Recognition of a Bdellovibrio TetR family regulator by a minibinder

A protein surface that mixes nonpolar side chains with charged ones poses a double problem: a partner must cover the greasy patches while leaving the charges beside them either paired or in water. The helical site considered here, on a TetR family transcriptional regulator from Bdellovibrio, is such a surface. All structures and outcomes come from a structure prediction model, and real binding may differ.

Target sequence: MDTKTKALSLGRHYLQTLGFNGFSFQTVADALGIRKASLHYYFASKEEMGLAILEDYQKAYATWAQNIHGLPADKKMEQMLQMFYKIGKDHNKVCPLGALCSDFNTLSEKIQDRLREFHLQQRKWLIATIKEGMKDKIFRQDLNPPIVADTFLAAIQGGLQVARIRGEAETFKSMVKNLVKELS

Starting binder, 64 residues: RRISREEQYEYIRENARFFYRFFGGAGEPDREELDRFVDEALRDFSDFRDDDDDFDEFLREARR

A model of the two together, with the target as the first chain:
């Protein structure tokens, strides 16, 4: 694996454990055993590394959503939530969006714009999934899909923060499974 | 229709490098590390679903 890919992988790891403002280019360079100047050859700034991390996650999300497209809506919701449950089982990690949201007001405009774009991508998928479940009679007919989507997005981020504080993910699991049950 | 344990195992295994990176794995994992990661991911997913006590036996059989 080339140096750029290794640096991106380490940056992603530090983002999920320390937050965007919790590590520096020096942190990544030290872990690679290279000089900081060498790291700048691959990324003009930590902001450019952050943009690359977000692009990777956007692509990952799109690929994942495509791979589960054929599942019933309630199983799509379950698949999404079990992915976040696995993140929460590592007490030191949150999802990359959650980590960046915590530091949002300190981020460059480029990162803020990409984060908004990714948030809207996830929100659109959730709204579509809720609407699909309603259409297929899997979910209750009195739901408001945008509100349900926003509730799930908030519950995922808050649930991962609670899991980190408690040192266990069982509260996250119980909370999100109950939210899915309430859809039907 | 429900996604089966076998379908989930196959999907995770076929995409193991992607999931390894998605969950914050660092560096370039060798084959043994990827196999361990797949097993861990499937255990975590089974734990989320509250699957029964024979899940470790399923993993052993699926690797054959």
């Amino acid at each position: 694996m080339d140096t750029k890919t290794k640096a991106l992988s380490l940056g992603r790891h530090y983002l999920q454990t320390l937050g965007f403002n919790g590590f520096s280019f020096q942190t990544v360079a030290d872990a690679l055993g290279i000089r900081k100047a060498s790291l700048h050859y691959y990324f003009a700034s930590k902001e450019e590394m952050g943009l690359a991390i977000l692009e990777d996650y956007q692509k990952a999300y799109a690929t994942w959503a495509q791979n589960i497209h054929g599942l019933p809506a309630d199983k799509k919701m379950e698949q999404m939530l079990q992915m976040f449950y696995k993140i929460g089982k590592d007490h030191n990690k949150v999802c990359p969006l959650g980590a960046l949201c915590s530091d949002f007001n300190t981020l460059s405009e480029k990162i803020q714009d990409r984060l908004r774009e990714f948030h809207l991508q996830q929100r659109k998928w959730l709204i579509a999934t809720i609407k699909e479940g309603m259409k297929d009679k899997i979910f209750r007919q009195d739901l408001n899909p945008p509100i349900v989507a926003d509730t799930f997005l908030a519950a995922i981020q808050g649930g991962l923060q609670v899991a980190r504080i408690r040192g266990e993910a069982e509260t996250f699991k119980s909370m999100v499974k109950n939210l899915v049950k309430e859809l039907s | 229709r429900r996604i089966s344990r076998e379908e989930q195992y196959e999907y995770i295994r076929e995409n193991a490098r992607f999931f390894y990176r998605f969950f914050g794995g660092a560096g370039e994992p060798d084959r043994e590390e990827l196999d361990r990661f797949v097993d861990e991911a499937l255990r975590d997913f089974s734990d989320f679903r509250d699957d029964d006590d024979d899940f470790d036996e399923f993993l052993r059989e699926a690797r054959r």

The binder presents two helices to the target, and every mutation is made in the binder. Each variant is compared with the baseline, the best design up to that point.

1. Aspartate 47 to isoleucine is predicted to weaken binding. On the second helix, the aspartate hydrogen-bonds to the target's Tyr85 and forms salt bridges with its Lys89 and Lys173. A hydrocarbon side chain can do neither, a likely reason that the model finds no reliable placement for the variant.

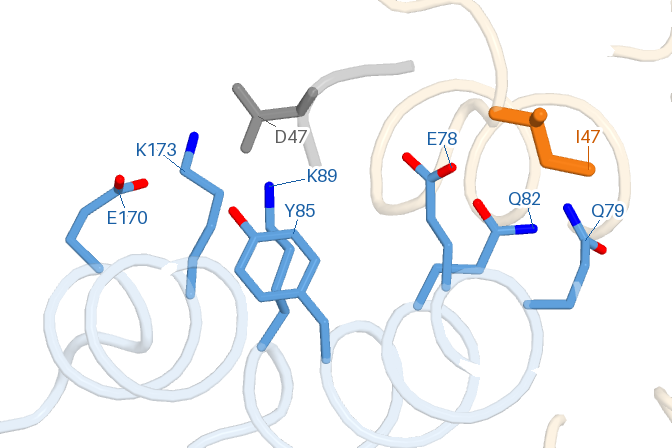
Aspartate 47 to isoleucine, laid onto the baseline pose near Tyr85, Lys89 and Lys173, with the old side chain gray, the new one orange and target residues blue. The close-ups each come from a single predicted structure, whose polar contacts are dashed; the text goes by what most predictions agree on, which may be fewer bonds.

2. Phenylalanine 45 to methionine scores below the baseline. The ring, also on the second helix, rests against target residues Gln82, Met83 and Lys86. Methionine is nonpolar too, but the docking becomes uncertain, suggesting that this patch prefers a broad, rigid face to a flexible chain.

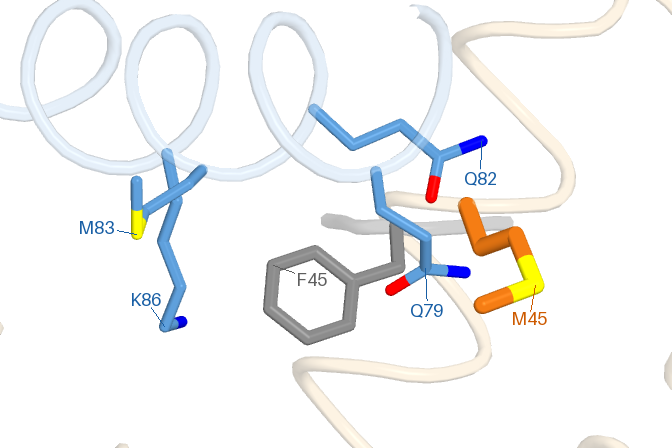
Phenylalanine 45 to methionine, near the target's Gln82, Met83 and Lys86.

3. With arginine 2 to serine and phenylalanine 45 to methionine together, computed binding goes down. Arg2, in the opening loop, only grazes the target's Lys75. The pose is uncertain, as with the methionine alone, so little can be learned about the serine.

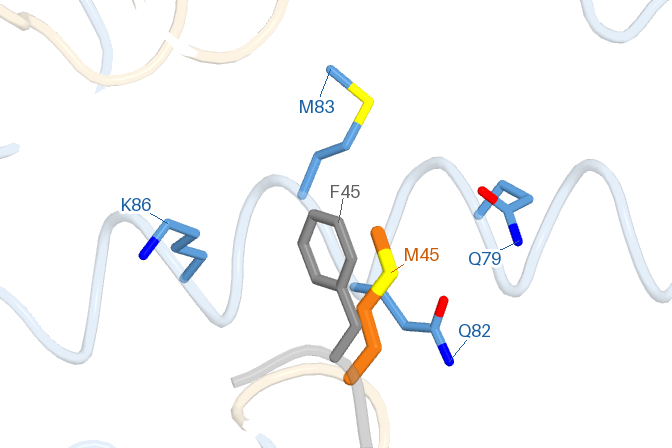
Phenylalanine 45 to methionine in the double variant, with target Gln79, Gln82, Met83 and Lys86.

4. Arginine 21 to glutamate is predicted to weaken binding. This first-helix arginine makes a backbone hydrogen bond to the target's Arg12, despite their like charges. Reversing the charge might seem helpful, yet no dependable pose results. The target's Asp56 is also nearby and may repel a glutamate.

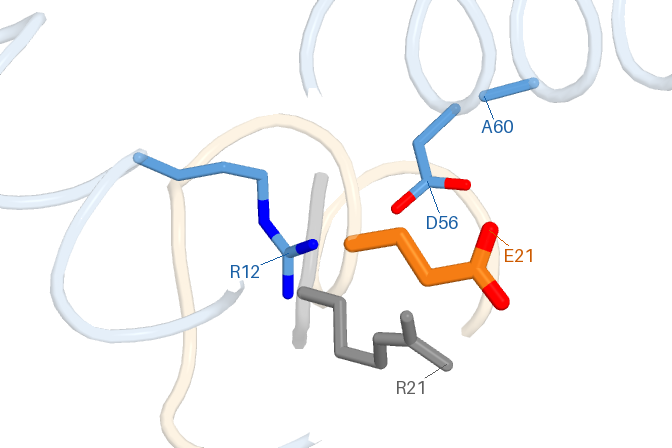
Arginine 21 to glutamate, with target Arg12, Asp56 and Ala60.

5. For phenylalanine 48 to valine, computed binding goes down. At the end of the second helix, the ring lies among the target's Glu78, Leu81, Gln82, Tyr85, Lys173, Val176 and Lys177. Valine is probably too short to fill this space, and the variant cannot be placed with confidence.

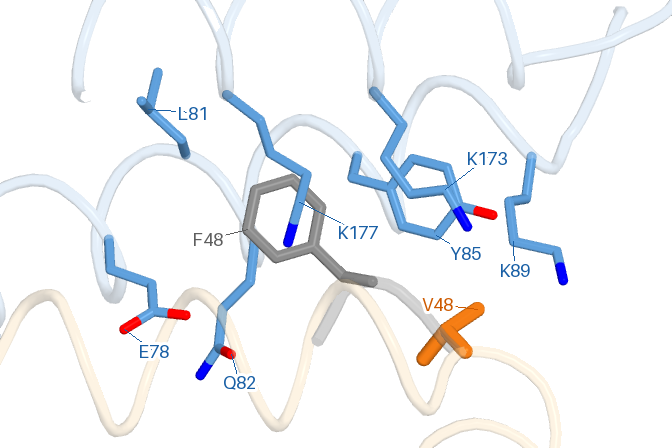
Phenylalanine 48 to valine, laid onto the baseline pose beside target Leu81, Tyr85, Lys173 and Lys177.

6. Phenylalanine 22 to valine, combined with aspartate 44 to glutamate, scores below the baseline. Phe22, on the first helix, covers the target's Tyr57, Ala60 and Met83, while Asp44, on the second, pairs with its Lys86 and Lys89. The docking becomes unreliable. Losing the ring is the more drastic chemical change, but either mutation could be responsible.

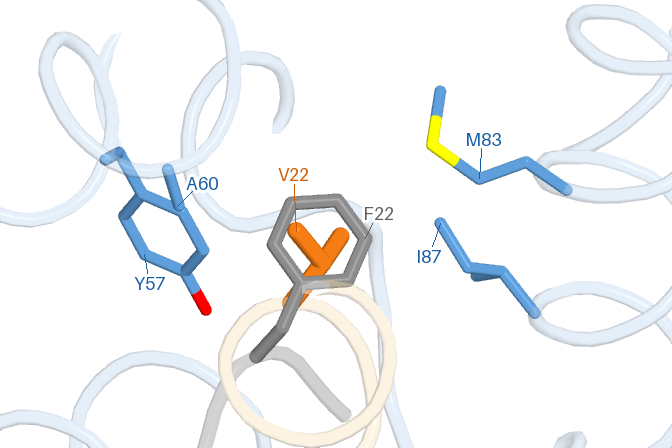
Phenylalanine 22 to valine, with target Tyr57, Ala60, Met83 and Ile87.

7. Phenylalanine 18 to alanine and alanine 26 to isoleucine are together predicted to strengthen binding. Position 18, on the first helix, gives up packing against the target's Ala60 and now just brushes Thr63. In the following loop, where alanine scarcely reached the target's Ser9, isoleucine packs against both Ser9 and Met1. The binder's Phe22 gains contacts with target Tyr61 and Arg12, although its Asp47 loses the salt bridge to Lys173. The first helix may be seating better, through either mutation or both. The pair enters the baseline.

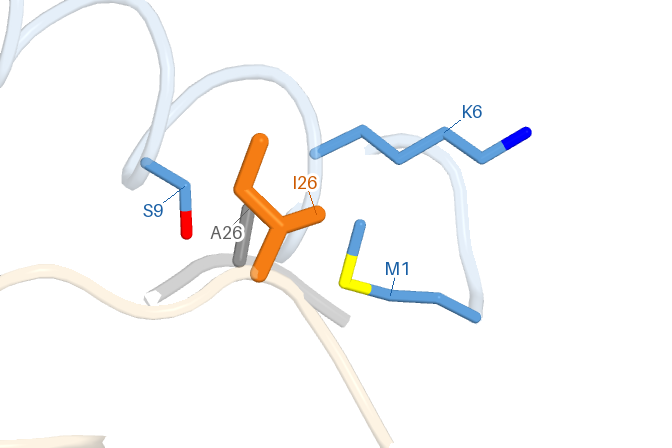
Alanine 26 to isoleucine near target Met1, Lys6 and Ser9, with the old binder laid onto the new pose.

8. Alanine 18 to glycine with arginine 21 to tyrosine leaves computed binding about level. Glycine makes no lasting contact. Tyrosine forfeits the arginine's backbone bond to target Arg12 and the salt bridge it now forms with Asp56, but packs against the target's Met1 and Ser9. The binder's Arg49 also settles against target Glu78. Gains and losses may cancel, and the baseline stands.

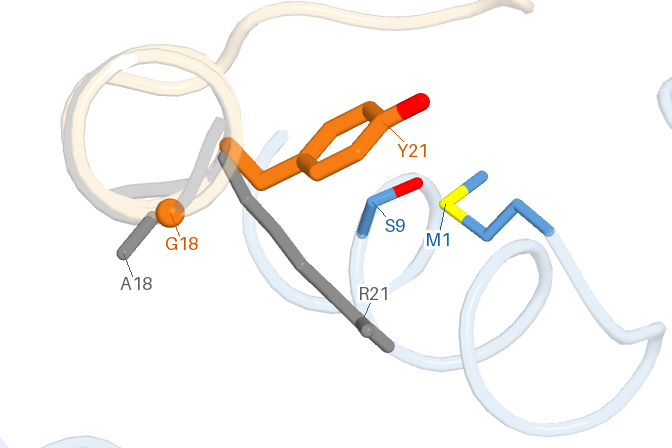
Arginine 21 to tyrosine and alanine 18 to glycine, with target Met1 and Ser9 and the old binder laid onto the new pose.

9. Computed binding goes down with arginine 21 to lysine plus arginine 49 to aspartate. Lysine keeps the positive charge facing the target's Asp56 but lacks arginine's forked hydrogen-bonding tip. Position 49, at the end of the second helix, reverses its charge close to the target's Glu78. No trustworthy pose emerges, and the two effects cannot be separated.

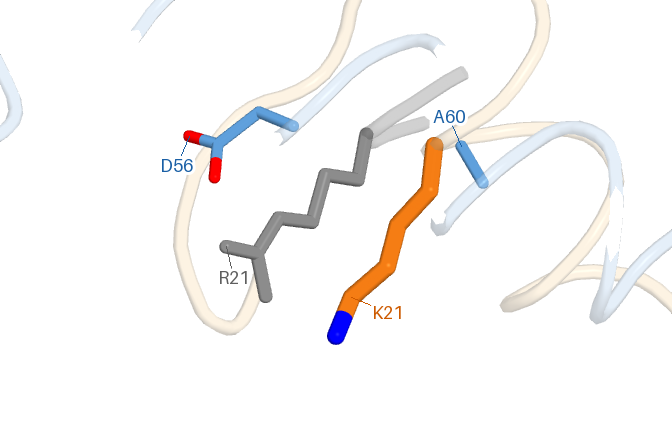
Arginine 21 to lysine, beside target Asp56 and Ala60.

10. Phenylalanine 19 to tyrosine scores above the baseline and is kept. The first-helix ring still lies against the target's Trp64 and Met83, and the added hydroxyl allows a hydrogen bond to Gln79. Gaining a polar partner while preserving the packing plausibly explains the result, even though the binder's Phe37 loses contact with target Lys86.

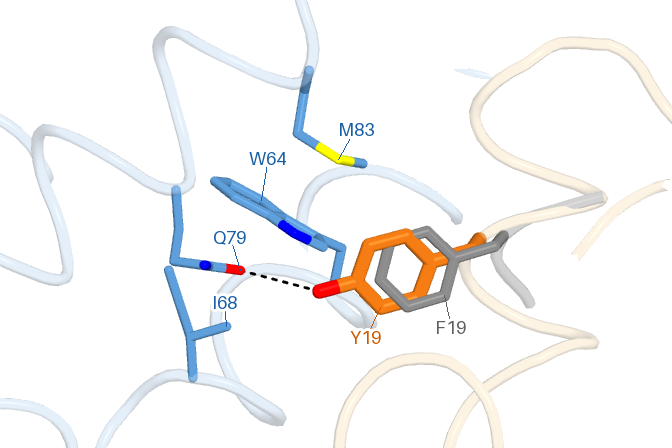
Phenylalanine 19 to tyrosine, with target Trp64, Ile68, Gln79 and Met83.

11. Alanine 18 to leucine with alanine 41 to glutamate is predicted to weaken binding greatly. Ala18 sits lightly against the target's Thr63 and Asn67, and Ala41, on the second helix, packs against its Lys86. Although glutamate might pair with that lysine, the pose becomes uncertain. Crowding at either position is a possible cause.

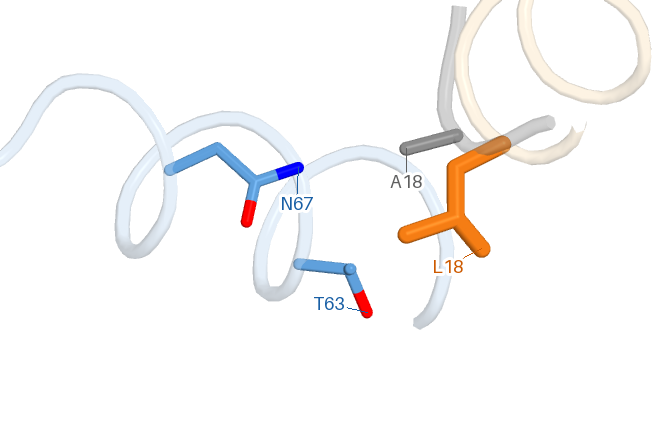
Alanine 18 to leucine, near target Thr63 and Asn67.

12. With serine 46 to methionine, computed binding goes up, and the mutation is retained. Neither side chain holds a contact with the target from this second-helix position. Nearby, the binder's Asp47 regains its salt bridge to target Lys173, and its Arg49 packs against Glu78. Methionine favors helices more than serine does and may steady this segment, but no direct contact explains the gain.

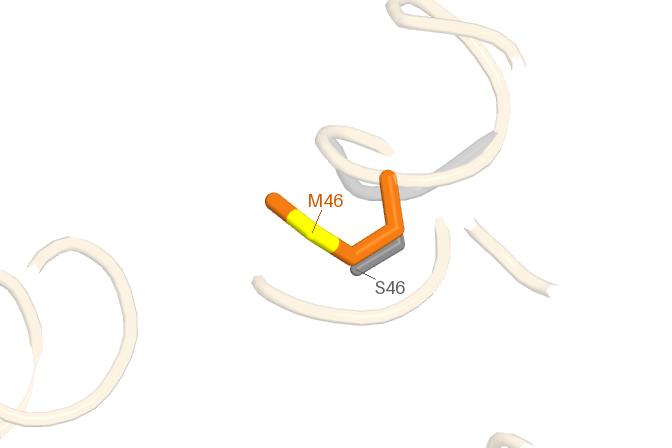
Serine 46 to methionine, with no target residue close enough to be drawn.

13. Tyrosine 11 to leucine together with aspartate 47 to glutamate scores above the baseline, and both are carried forward. On the first helix, leucine only skims the target's Ile68, against which tyrosine packed. Glutamate keeps the hydrogen bond to target Tyr85, the salt bridge to Lys89 and the backbone bond to Lys173, but loses the Tyr85 packing and the Lys173 salt bridge. The binder's Arg49 gains a hydrogen bond to target Gln82. These contacts do not clearly account for the improvement or assign it to one mutation.

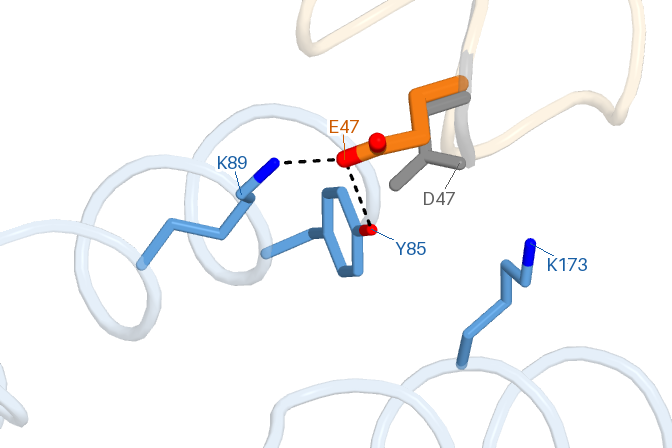
Aspartate 47 to glutamate, with target Tyr85, Lys89 and Lys173.

14. Arginine 49 to serine is predicted to weaken binding. By now the arginine packs against the target's Glu78, forms a salt bridge with it and hydrogen-bonds to Gln82. Serine, short and neutral, keeps none of these interactions, which probably explains the drop. The binder's Arg1 also loses its backbone bond to target Lys75.

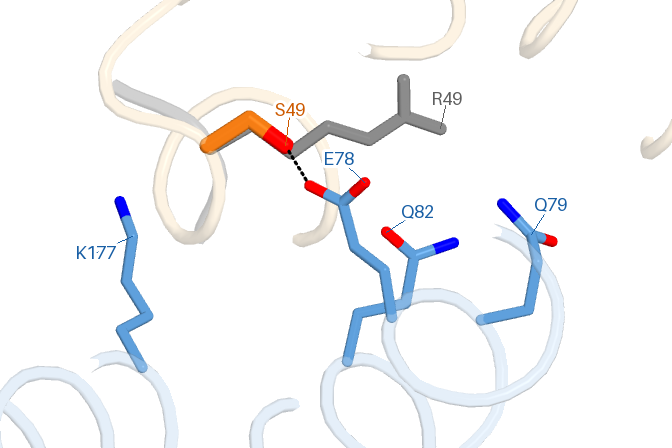
Arginine 49 to serine, with target Glu78, Gln82 and Lys177.

15. Aspartate 50 to asparagine scores about the same as the baseline and is not adopted. In the loop after the second helix, salt bridges to the target's Lys173 and Lys177 give way to a hydrogen bond with Lys173. Water may screen these charges enough that a neutral polar group serves equally well.

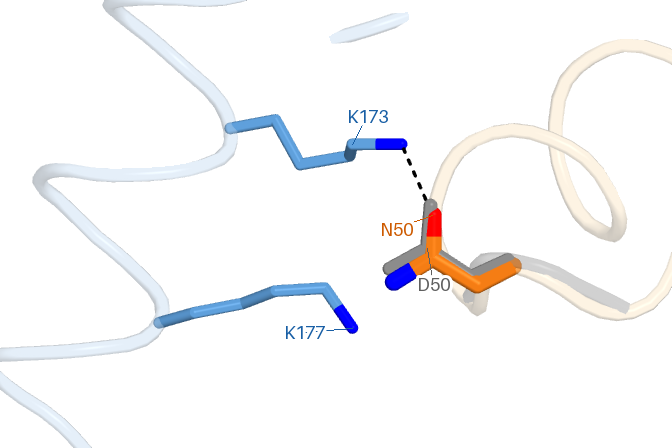
Aspartate 50 to asparagine, beside target Lys173 and Lys177.

16. Computed binding goes down for glutamine 8 to serine. From the first helix, glutamine hydrogen-bonds to the target's Gln79 and Gln82. Serine is polar but apparently too short, and holds no contact. Farther along, the binder's Phe22 loses its packing against target Ile87.

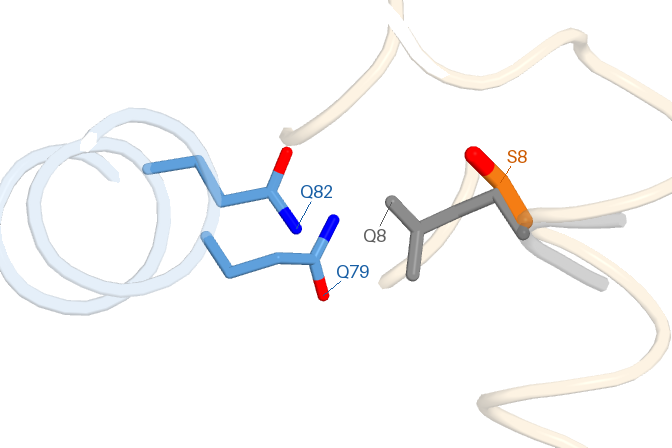
Glutamine 8 to serine, with target Gln79 and Gln82.

17. Arginine 49 to aspartate, this time alone, scores below the baseline. A hydrogen bond to the target's Gln82 remains, but the salt bridge with Glu78 becomes a meeting of like charges, and the binder's Gln8 loses its own bond to Gln82. Taken with the serine variant, this suggests that the position needs a long, positive side chain.

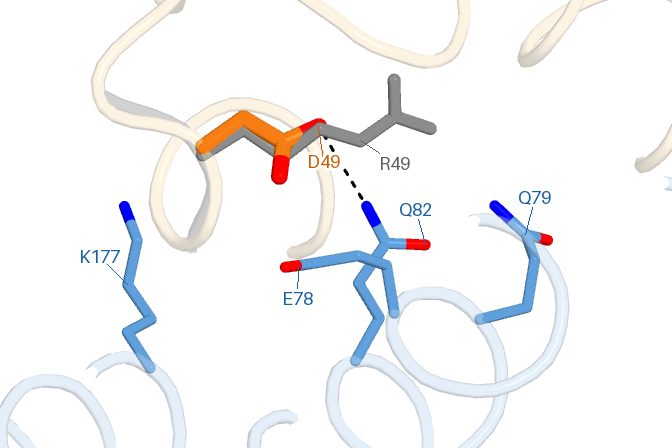
Arginine 49 to aspartate, with target Glu78, Gln79, Gln82 and Lys177.

18. Glutamate 40 to aspartate makes no appreciable difference to predicted binding, and the baseline is unchanged. Both acids only graze the target's Lys86 from the second helix, so their difference in length probably matters little.

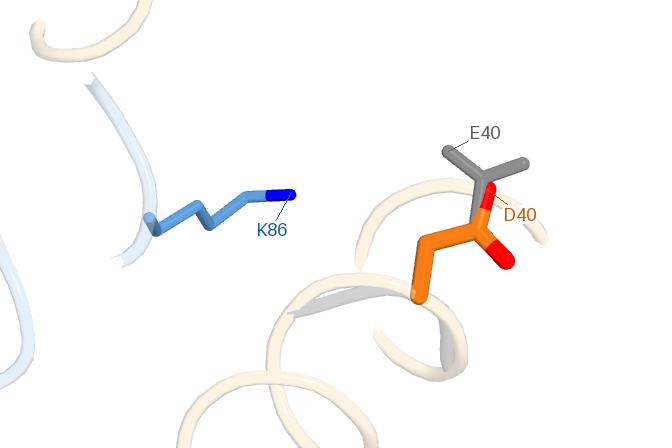
Glutamate 40 to aspartate, near target Lys86.

The best design overall is variant 13, which scores far above the start and has a confidently modelled interface. It carries Leu11, Ala18, Tyr19, Ile26, Met46 and Glu47.

Final sequence: RRISREEQYELIRENARAYYRFFGGIGEPDREELDRFVDEALRDFMEFRDDDDDFDEFLREARR

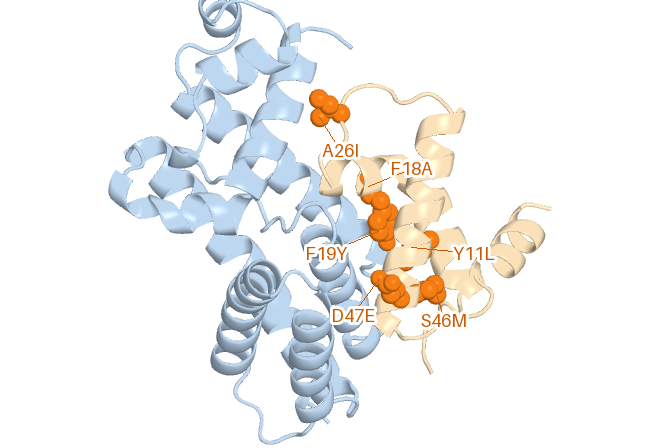
The final complex, with the target pale blue, the binder pale orange and side chains that differ from the start as orange spheres.

Against this target, the predictions favor an aromatic center with a well-matched polar rim. The binder's Tyr19, Phe22, Phe23 and Phe45 gather around the target's Met83, while its Phe48 sits among Leu81, Tyr85 and Val176. Tyrosine is preferred to phenylalanine at 19, although its hydrogen bond to target Gln79 is not seen in the final model.

On the rim, the predictions favor binder acids at 44 and 47, facing the target's Lys86 and Lys89; arginine at 49, facing Glu78; and glutamine at 8, reaching Gln79 and Gln82. Arg21 pairs with the target's Asp56, though tyrosine is tolerated there alongside Gly18. Methionine at 46 appears to help indirectly. Ala18 with Ile26, and Leu11 with Glu47, are supported only as pairs, while binder positions 40 and 50 accept conservative changes.

The predictions disfavor replacing the ring at 45 with methionine or the ring at 48 with valine, putting a hydrocarbon at 47, placing an acid at 21 or 49, and shortening 8 or 49 to serine. Shrinking 22, or enlarging 18 and 41, also looks risky, though that evidence comes only from combined mutations.